Student: The target is a DUF1836 domain-containing protein from Facklamia: MDRMERIRHFSCPLWEAIPDQGLFNQEVVTHIQSVLEPIRIEEPIITSTMIQNYSKWHLIPRLTGRKYRRDQLAVLLILSIYKQVLRMDQVKQGMNLQLNKMAIQSAYNIFARSLNSAIQDCFKQVGNPAGLSIEGMAFSKDTEGVELVSRAYAFKLLATLIINSGGYQELGENHD

The starting antibody Fv, its heavy (HC) and light (LC) chains each numbered sequentially, is: VH: QVQLQESGPGLVKPSQTLSLTCSFSGFPLKNWFMFLGWIRQPSGKGLEWLAYIDYEDHTYYNPSLKSRLTISKDTSKNQVSLKITSVTAADTAVYFCARSIDGFFDYWGQGTLVTVSS VL: DIQMTQSTSSLSASVGDRVTITCRASQRLNGFLAWYQQKPGKAVKLLIDYASHLQSGVPSRFSGSGSGTDYTLTISSLQQEDFATYFCQQALTDPLTFGQGTKLEIK

Predicted structure:
């Protein structure tokens, strides 16, 4: 399956599909890289050192022992996406605002659904000979911040792919 | 309204244990990025972070004082406490209770003066 | 441990002046820096977190800037109520550490 088809089939797991058995650091790296690889903008998506620093800096829920569970994985997925389009301080401020209103399960599912929708909407028109067209968007006022960040990510991804391919007309072809 | 109020002994003799209590209200302590902590200020001097505690009772201490410090909380009473053992005149200070969000102290109590004197 | 240095301990200024207070960290902070205001008889007040994010209720004449190891607090037009002591604090890693403070006095 070529890269464009992997992007169109991209689906960030919802809360219940996030592993909760406890993963060691390297297993977390492998899992997050596997989930996010189709929509990767820059390498690496996440590293063992990044995860250790996020824990040391109190950016993720505190571990009991050495294993990462659903709560930590959910936050790591959010951080891995949002840091690509926002400064880390902005990511934390936005997450804290949302987590003051709702539980992490609800916040994560809003993130995951918004990301899935943004990628699908952005890439549904790729390959159109007439070029790209962006229709007006309407968002719920309760989720508009998350929706805007998700769309920023999707547009950054598409713009990066266009540049790296040598232009829009070169997208949609399997050169690899 | 977020409120924090310190309570302390005022005067403590050298070598004794200094015990402080902070009553807090107006917010739930419920997320990993929120802490309650203690900061002190000797007269005419700067601020020194002592300790903080999270909602699951994980404790964090200033290494320079760690052997003498104990922070704890009683969630049913909305109280956080600090004990400092083996006090000396160097422990004379105003002691503040504060809430931390991401390591930033967004609400402070008024402070309570503790004097260590014979 | 990260040492925070405020090289100026006391600064004299007049109402209406633009004032800049500086803070230097012994290592890069990635924007994890706060500014506080302390007045006698009042609770300490957080003005700015994340180096530049103004807290709710803080007048817009206050601003923060800087990156890496060097940070500044600016008051664009001093008011009578702004005479106080100002502290910076790093929040990157424990132990949390404060600058020594800069006392802003009326000239």
């Amino acid at each position: 399956m070529d890269r464009m088809e992997r992007i169109r089939h991209f689906s960030c797991p919802l809360w219940e599909a996030i592993p909760d058995q406890g993963l060691f650091n390297q297993e977390v790296v492998t899992h997050i890289q596997s989930v996010l690889e189709p929509i990767r903008i820059e390498e690496p998506i996440i590293t063992s050192t990044m995860i250790q620093n996020y824990s040391k800096w109190h950016l993720i829920p505190r571990l009991t022992g050495r294993k990462y569970r659903r709560d930590q994985l959910a936050v790591l997925l959010i951080l891995s996406i949002y840091k690509q389009v926002l400064r880390m301080d902005q990511v934390k401020q936005g997450m804290n605002l949302q987590l003051n209103k709702m539980a992490i399960q609800s916040a994560y599912n809003i993130f995951a659904r918004s990301l899935n929708s943004a990628i699908q909407d952005c890439f549904k028109q790729v390959g159109n000979p007439a070029g790209l067209s962006i229709e007006g968007m309407a968002f719920s006022k309760d989720t508009e911040g998350v929706e805007l960040v998700s769309r920023a990510y999707a547009f950054k991804l598409l713009a990066t792919l266009i540049i790296n391919s040598g232009g829009y007309q070169e997208l949609g072809e399997n050169h690899d | 309204q977020v409120q924090l109020q310190e309570s302390g002994p005022g005067l403590v003799k050298p070598s004794q244990t200094l015990s402080l209590t902070c009553s807090f209200s107006g917010f739930p302590l419920k997320n990993w990025f929120m802490f309650l902590g203690w900061i002190r200020q000797p007269s005419g001097k700067g601020l020194e972070w002592l300790a903080y505690i999270d909602y699951e009772d994980h404790t964090y201490y200033n290494p320079s004082l760690k052997s003498r410090l104990t922070i704890s909380k009683d969630t049913s009473k909305n109280q956080v406490s600090l004990k400092i053992t083996s006090v000396t005149a160097a422990d004379t200070a105003v002691y503040f209770c504060a809430r931390s969000i991401d390591g930033f102290f967004d609400y402070w109590g008024q402070g309570t003066l503790v004097t260590v004197s014979s | 441990d990260i040492q925070m240095t405020q090289s100026t301990s006391s600064l004299s200024a007049s109402v209406g002046d633009r004032v800049t207070i500086t803070c230097r960290a012994s290592q890069r902070l990635n924007g994890f820096l706060a500014w506080y205001q302390q007045k006698p008889g009042k609770a300490v007040k957080l003005l700015i977190d994340y180096a530049s994010h103004l807290q709710s209720g803080v007048p817009s004449r206050f601003s923060g800037s800087g990156s890496g190891t060097d940070y500044t607090l600016t008051i664009s037009s001093l008011q009578q109520e702004d005479f106080a002591t100002y502290f910076c604090q790093q929040a990157l890693t424990d132990p949390l550490t404060f600058g020594q403070g800069t006392k802003l006095e009326i000239k």

Tutor: Nothing here is measured; all structures and effects on binding are a model's predictions.

Student: Is the first step, LC F32Y+D94S, enhancing, neutral or detrimental?

Tutor: Detrimental to predicted affinity. LC F32 starts out grazing target L59, and LC D94 grazing target H58. The variant has no reliable pose, and neither substitution can be blamed separately.

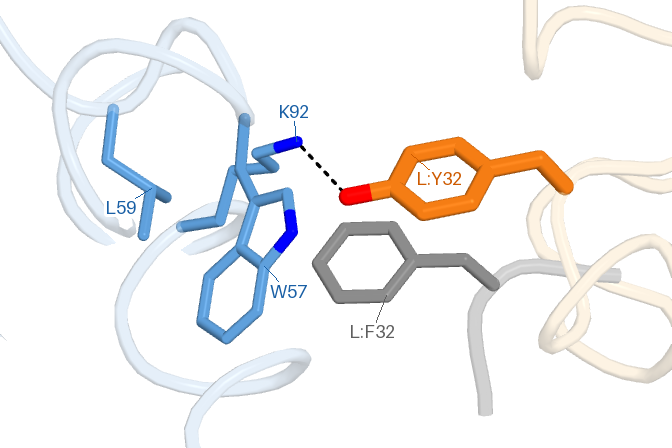
LC F32Y near target W57, L59 and K92, with the old side chain gray, the new one orange and target residues blue. Only one of the repeated predictions is pictured each time, with dashes for its possible hydrogen bonds; only those that persist from model to model count as bonds in the text.

Student: Suppose someone swaps in HC W32D+D102Y. Is that an upgrade?

Tutor: No, a predicted downgrade. HC W32, in CDR-H1, lies against target L59, I60, P61, V75 and L99, while HC D102 forms a salt bridge with target K92. The new contacts are uncertain. Aspartate probably suits that hydrophobic patch poorly, though either substitution could be responsible.

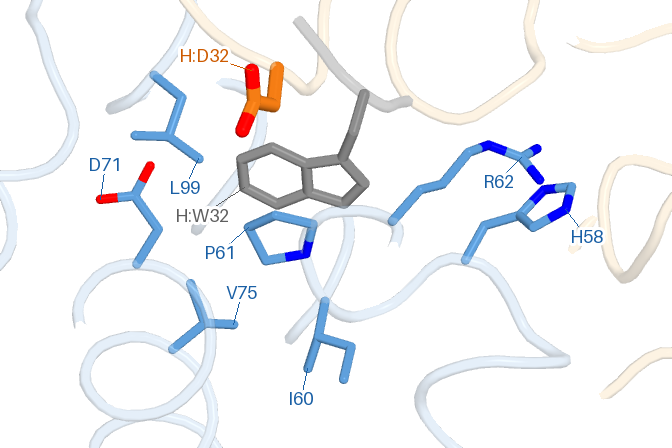
HC W32D among target I60, P61, V75 and L99.

Student: Does LC F32G tend to improve or spoil binding?

Tutor: It is expected to spoil it. The CDR-L1 phenylalanine only brushes target L59, and the variant cannot be placed reliably, so contacts explain little. Glycine may loosen the loop.

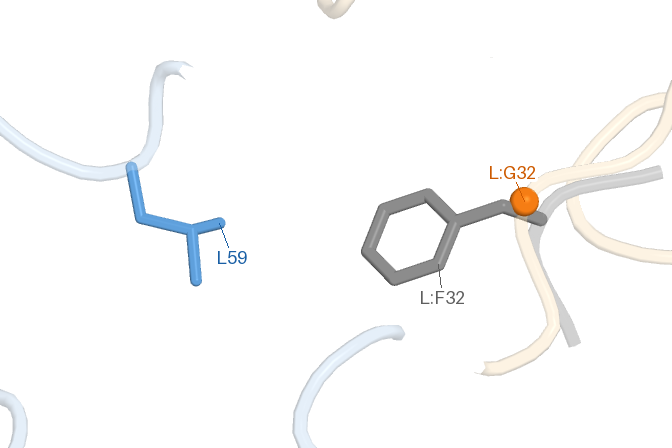
LC F32G beside target L59.

Student: How would you classify HC Y52R?

Tutor: Neutral, as modelled. In CDR-H2, arginine turns a faint contact with target H58 into a hydrogen bond. HC W32 gains a bond to the backbone of target I60, but HC Y60 loses its packing against target R62, so the changes may cancel.

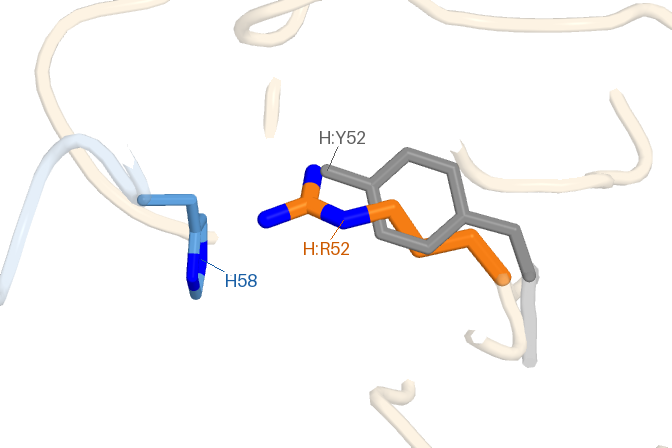
HC Y52R beside target H58.

Student: Would HC D102A be an upgrade?

Tutor: Yes, a predicted upgrade, and it becomes the current lead. This CDR-H3 position gives up its salt bridge to target K92 and hydrogen bond to target N96. Alanine instead rests against K92 and hydrogen-bonds to it through its own backbone, while LC F32 gains contact with target M88, D89 and K92. The smaller residue seems to allow a closer fit, worth more than the charge pair.

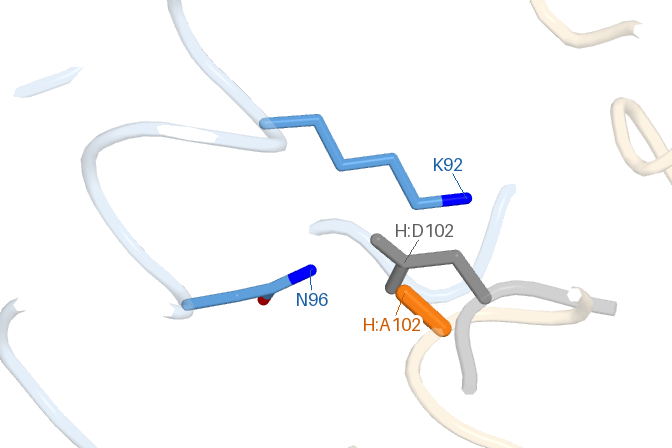
HC D102A with target K92 and N96.

Student: Does LC N30I improve or spoil that lead?

Tutor: Neither, by prediction, so it is not kept. Asparagine skims target W57 and D89; isoleucine settles against W57, apparently adding too little to matter.

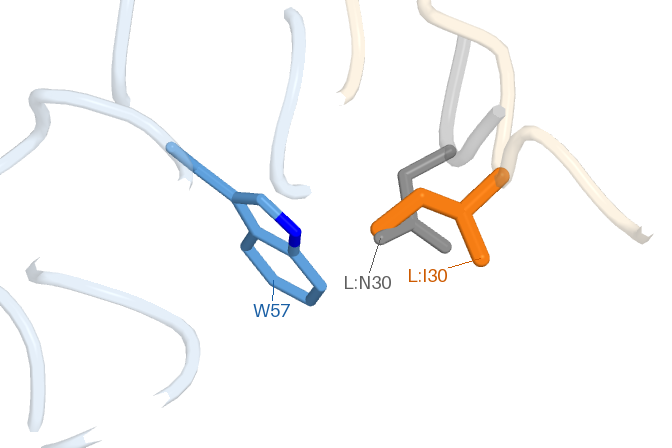
LC N30I beside target W57.

Student: How do you classify LC D94Y?

Tutor: Strongly detrimental to computed affinity. In the current lead, this CDR-L3 aspartate sits against target H58 and hydrogen-bonds to it. The variant has no dependable pose; a bulky ring plausibly cannot reproduce that short polar contact.

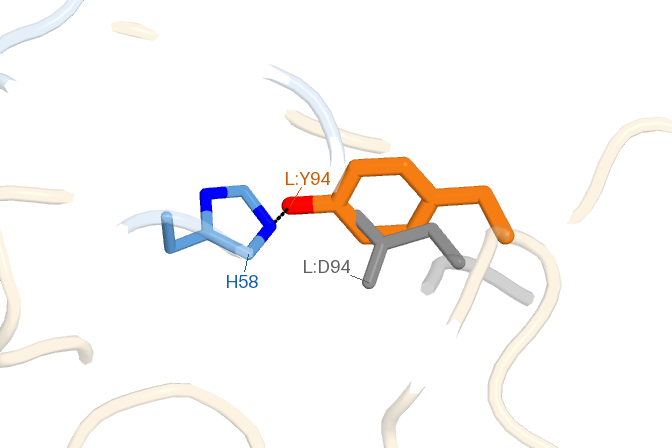
LC D94Y beside target H58.

Student: Suppose LC H53Q goes in. An upgrade?

Tutor: No, a large predicted downgrade. The CDR-L2 histidine both packs against target Q93 and hydrogen-bonds to it. Glutamine can also form hydrogen bonds, so the ring's shape may matter, but its own placement is unresolved.

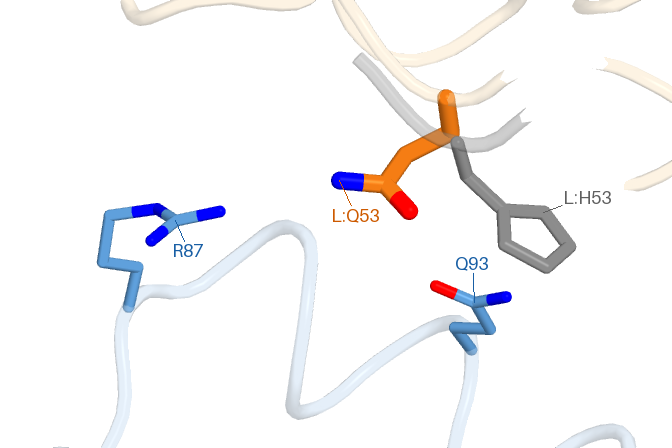
LC H53Q with target R87 and Q93.

Student: Does LC T93I tend to help or hurt?

Tutor: It seems to do neither in the model, and threonine stays. Both residues only graze target K56 and W57, so the extra hydrophobic surface probably goes unused. Elsewhere, HC Y52 gains a hydrogen bond to target H58.

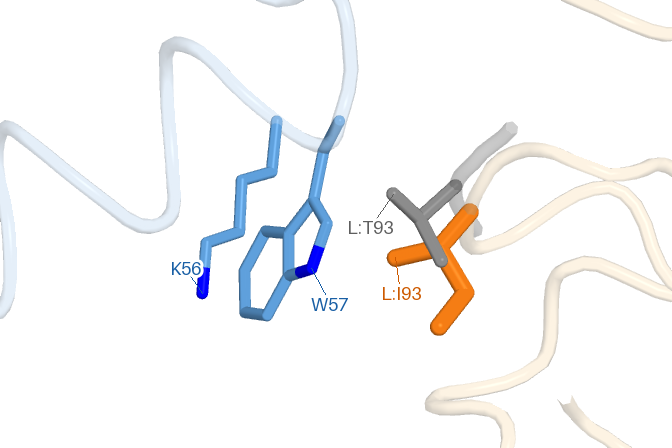
LC T93I with target K56 and W57.

Student: Is HC Y60Q + LC A91W enhancing, neutral or detrimental?

Tutor: Severely detrimental, the prediction says. HC Y60 leans on target H58 and R62, while LC A91 just reaches target K92. Removing one ring could cost packing and adding another could crowd the interface, but no trustworthy pose separates these possibilities.

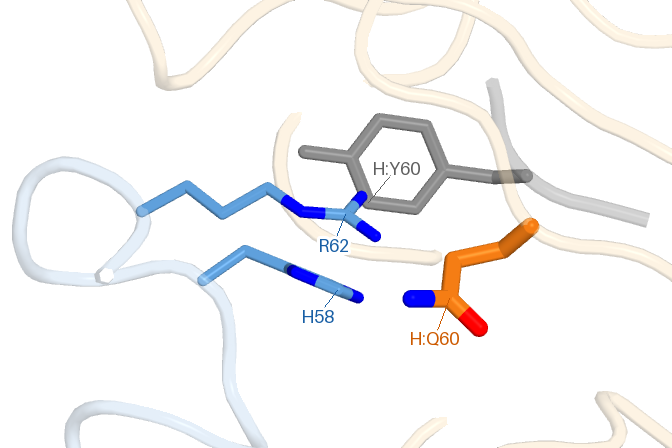
HC Y60Q with target H58 and R62.

Student: Would swapping in HC F33L be an upgrade?

Tutor: Yes, a modelled upgrade, and it joins HC D102A in the current lead. Phenylalanine touches target N96, L99 and N100, whereas leucine keeps only N96. However, HC W32 gains a hydrogen bond to the backbone of target L59, and HC Y52 one to target H58. Less bulk may let these neighbours seat better.

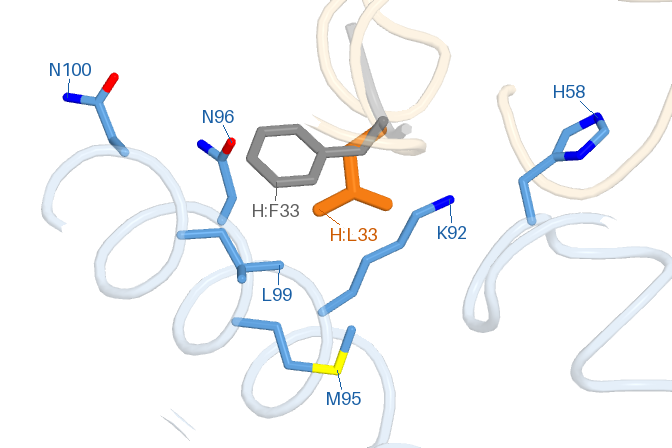
HC F33L near target N96, L99 and N100.

Student: Does HC Y60W + LC F32Y improve or spoil binding?

Tutor: It is predicted to spoil it badly. HC Y60 contacts target H58 and R62, and LC F32 now nestles against target W57, M88, D89 and K92. Both replacements are larger and may not fit, though the variant's pose is uncertain and neither is tried alone.

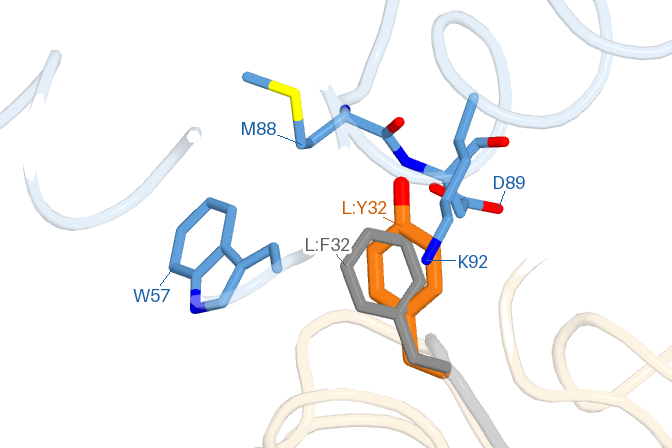
LC F32Y, laid onto the earlier design's pose, with target W57, M88, D89 and K92.

Student: How would you classify HC W32I+L33V?

Tutor: Highly detrimental to predicted binding. HC W32 spans the target's hydrophobic patch, now including I104, and HC L33 meets target N96. No reliable pose emerges for the pair. Smaller, beta-branched residues probably cannot cover the same surface, despite being hydrophobic.

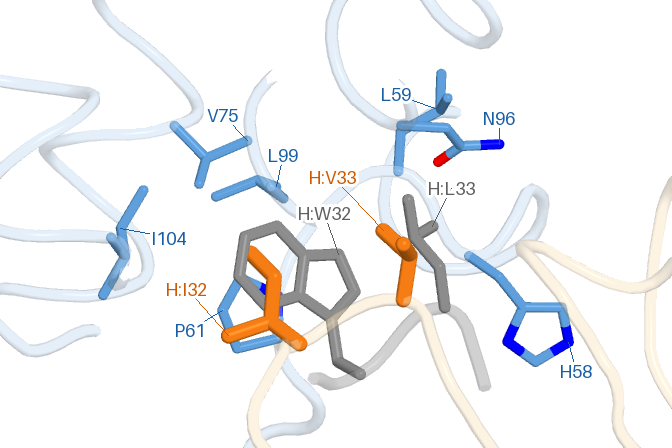
HC W32I+L33V among target L59, P61, V75, N96, L99 and I104.

Student: Suppose someone tries HC Y52W + LC N30I. Is that an upgrade?

Tutor: Yes, a computed upgrade, and both are kept. HC W52 loses tyrosine's hydrogen bond and only brushes target H58, while LC I30 packs against target W57 and M88. That packing may help, but LC N30I alone is neutral in an earlier lead, so the contacts leave the credit unsettled.

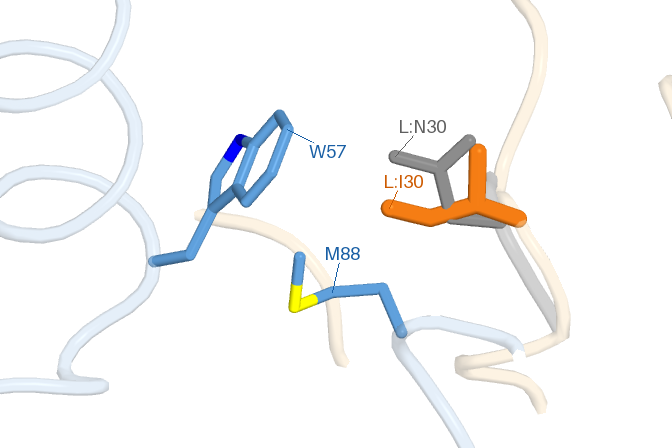
LC N30I with target W57 and M88.

Student: Which design is best overall?

Tutor: The one carrying HC F33L+Y52W+D102A and LC N30I, predicted to bind far better than the start, with a confidently modelled interface: VH: QVQLQESGPGLVKPSQTLSLTCSFSGFPLKNWLMFLGWIRQPSGKGLEWLAWIDYEDHTYYNPSLKSRLTISKDTSKNQVSLKITSVTAADTAVYFCARSIAGFFDYWGQGTLVTVSS VL: DIQMTQSTSSLSASVGDRVTITCRASQRLIGFLAWYQQKPGKAVKLLIDYASHLQSGVPSRFSGSGSGTDYTLTISSLQQEDFATYFCQQALTDPLTFGQGTKLEIK

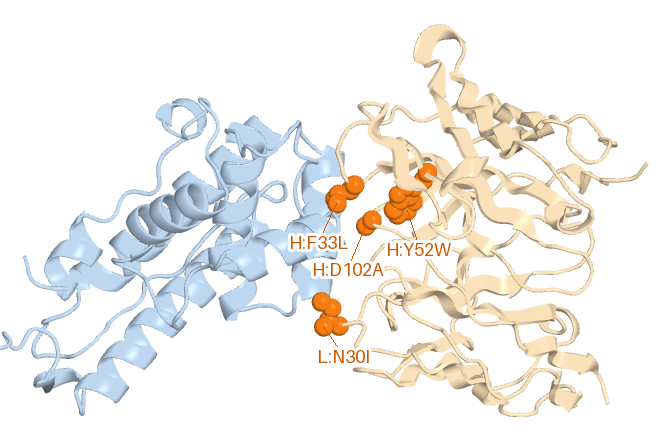
The final complex, with the target pale blue, the binder pale orange and side chains that differ from the start as orange spheres.

Student: What does this target want from a binder?

Tutor: The predictions favor tryptophan at HC 32, covering the hydrophobic patch around target L59, P61, V75 and L99. They prefer leucine to phenylalanine at HC 33, and alanine to aspartate at HC 102, even opposite positively charged target K92.

They also favor keeping phenylalanine at LC 32 against target M88, D89 and K92, tyrosine at HC 60 against target H58 and R62, and a short hydrogen-bonding aspartate at LC 94 for target H58. Hydrophobic LC I30, beside target W57 and M88, is favored together with HC W52. LC H53 is worth retaining, although it is not among the final design's main contacts.

The predictions argue against glycine at LC 32, tyrosine at LC 94 and glutamine at LC 53. Shrinking HC W32, replacing HC Y60, or enlarging LC F32 or LC A91 also looks risky, though that evidence comes only from paired substitutions.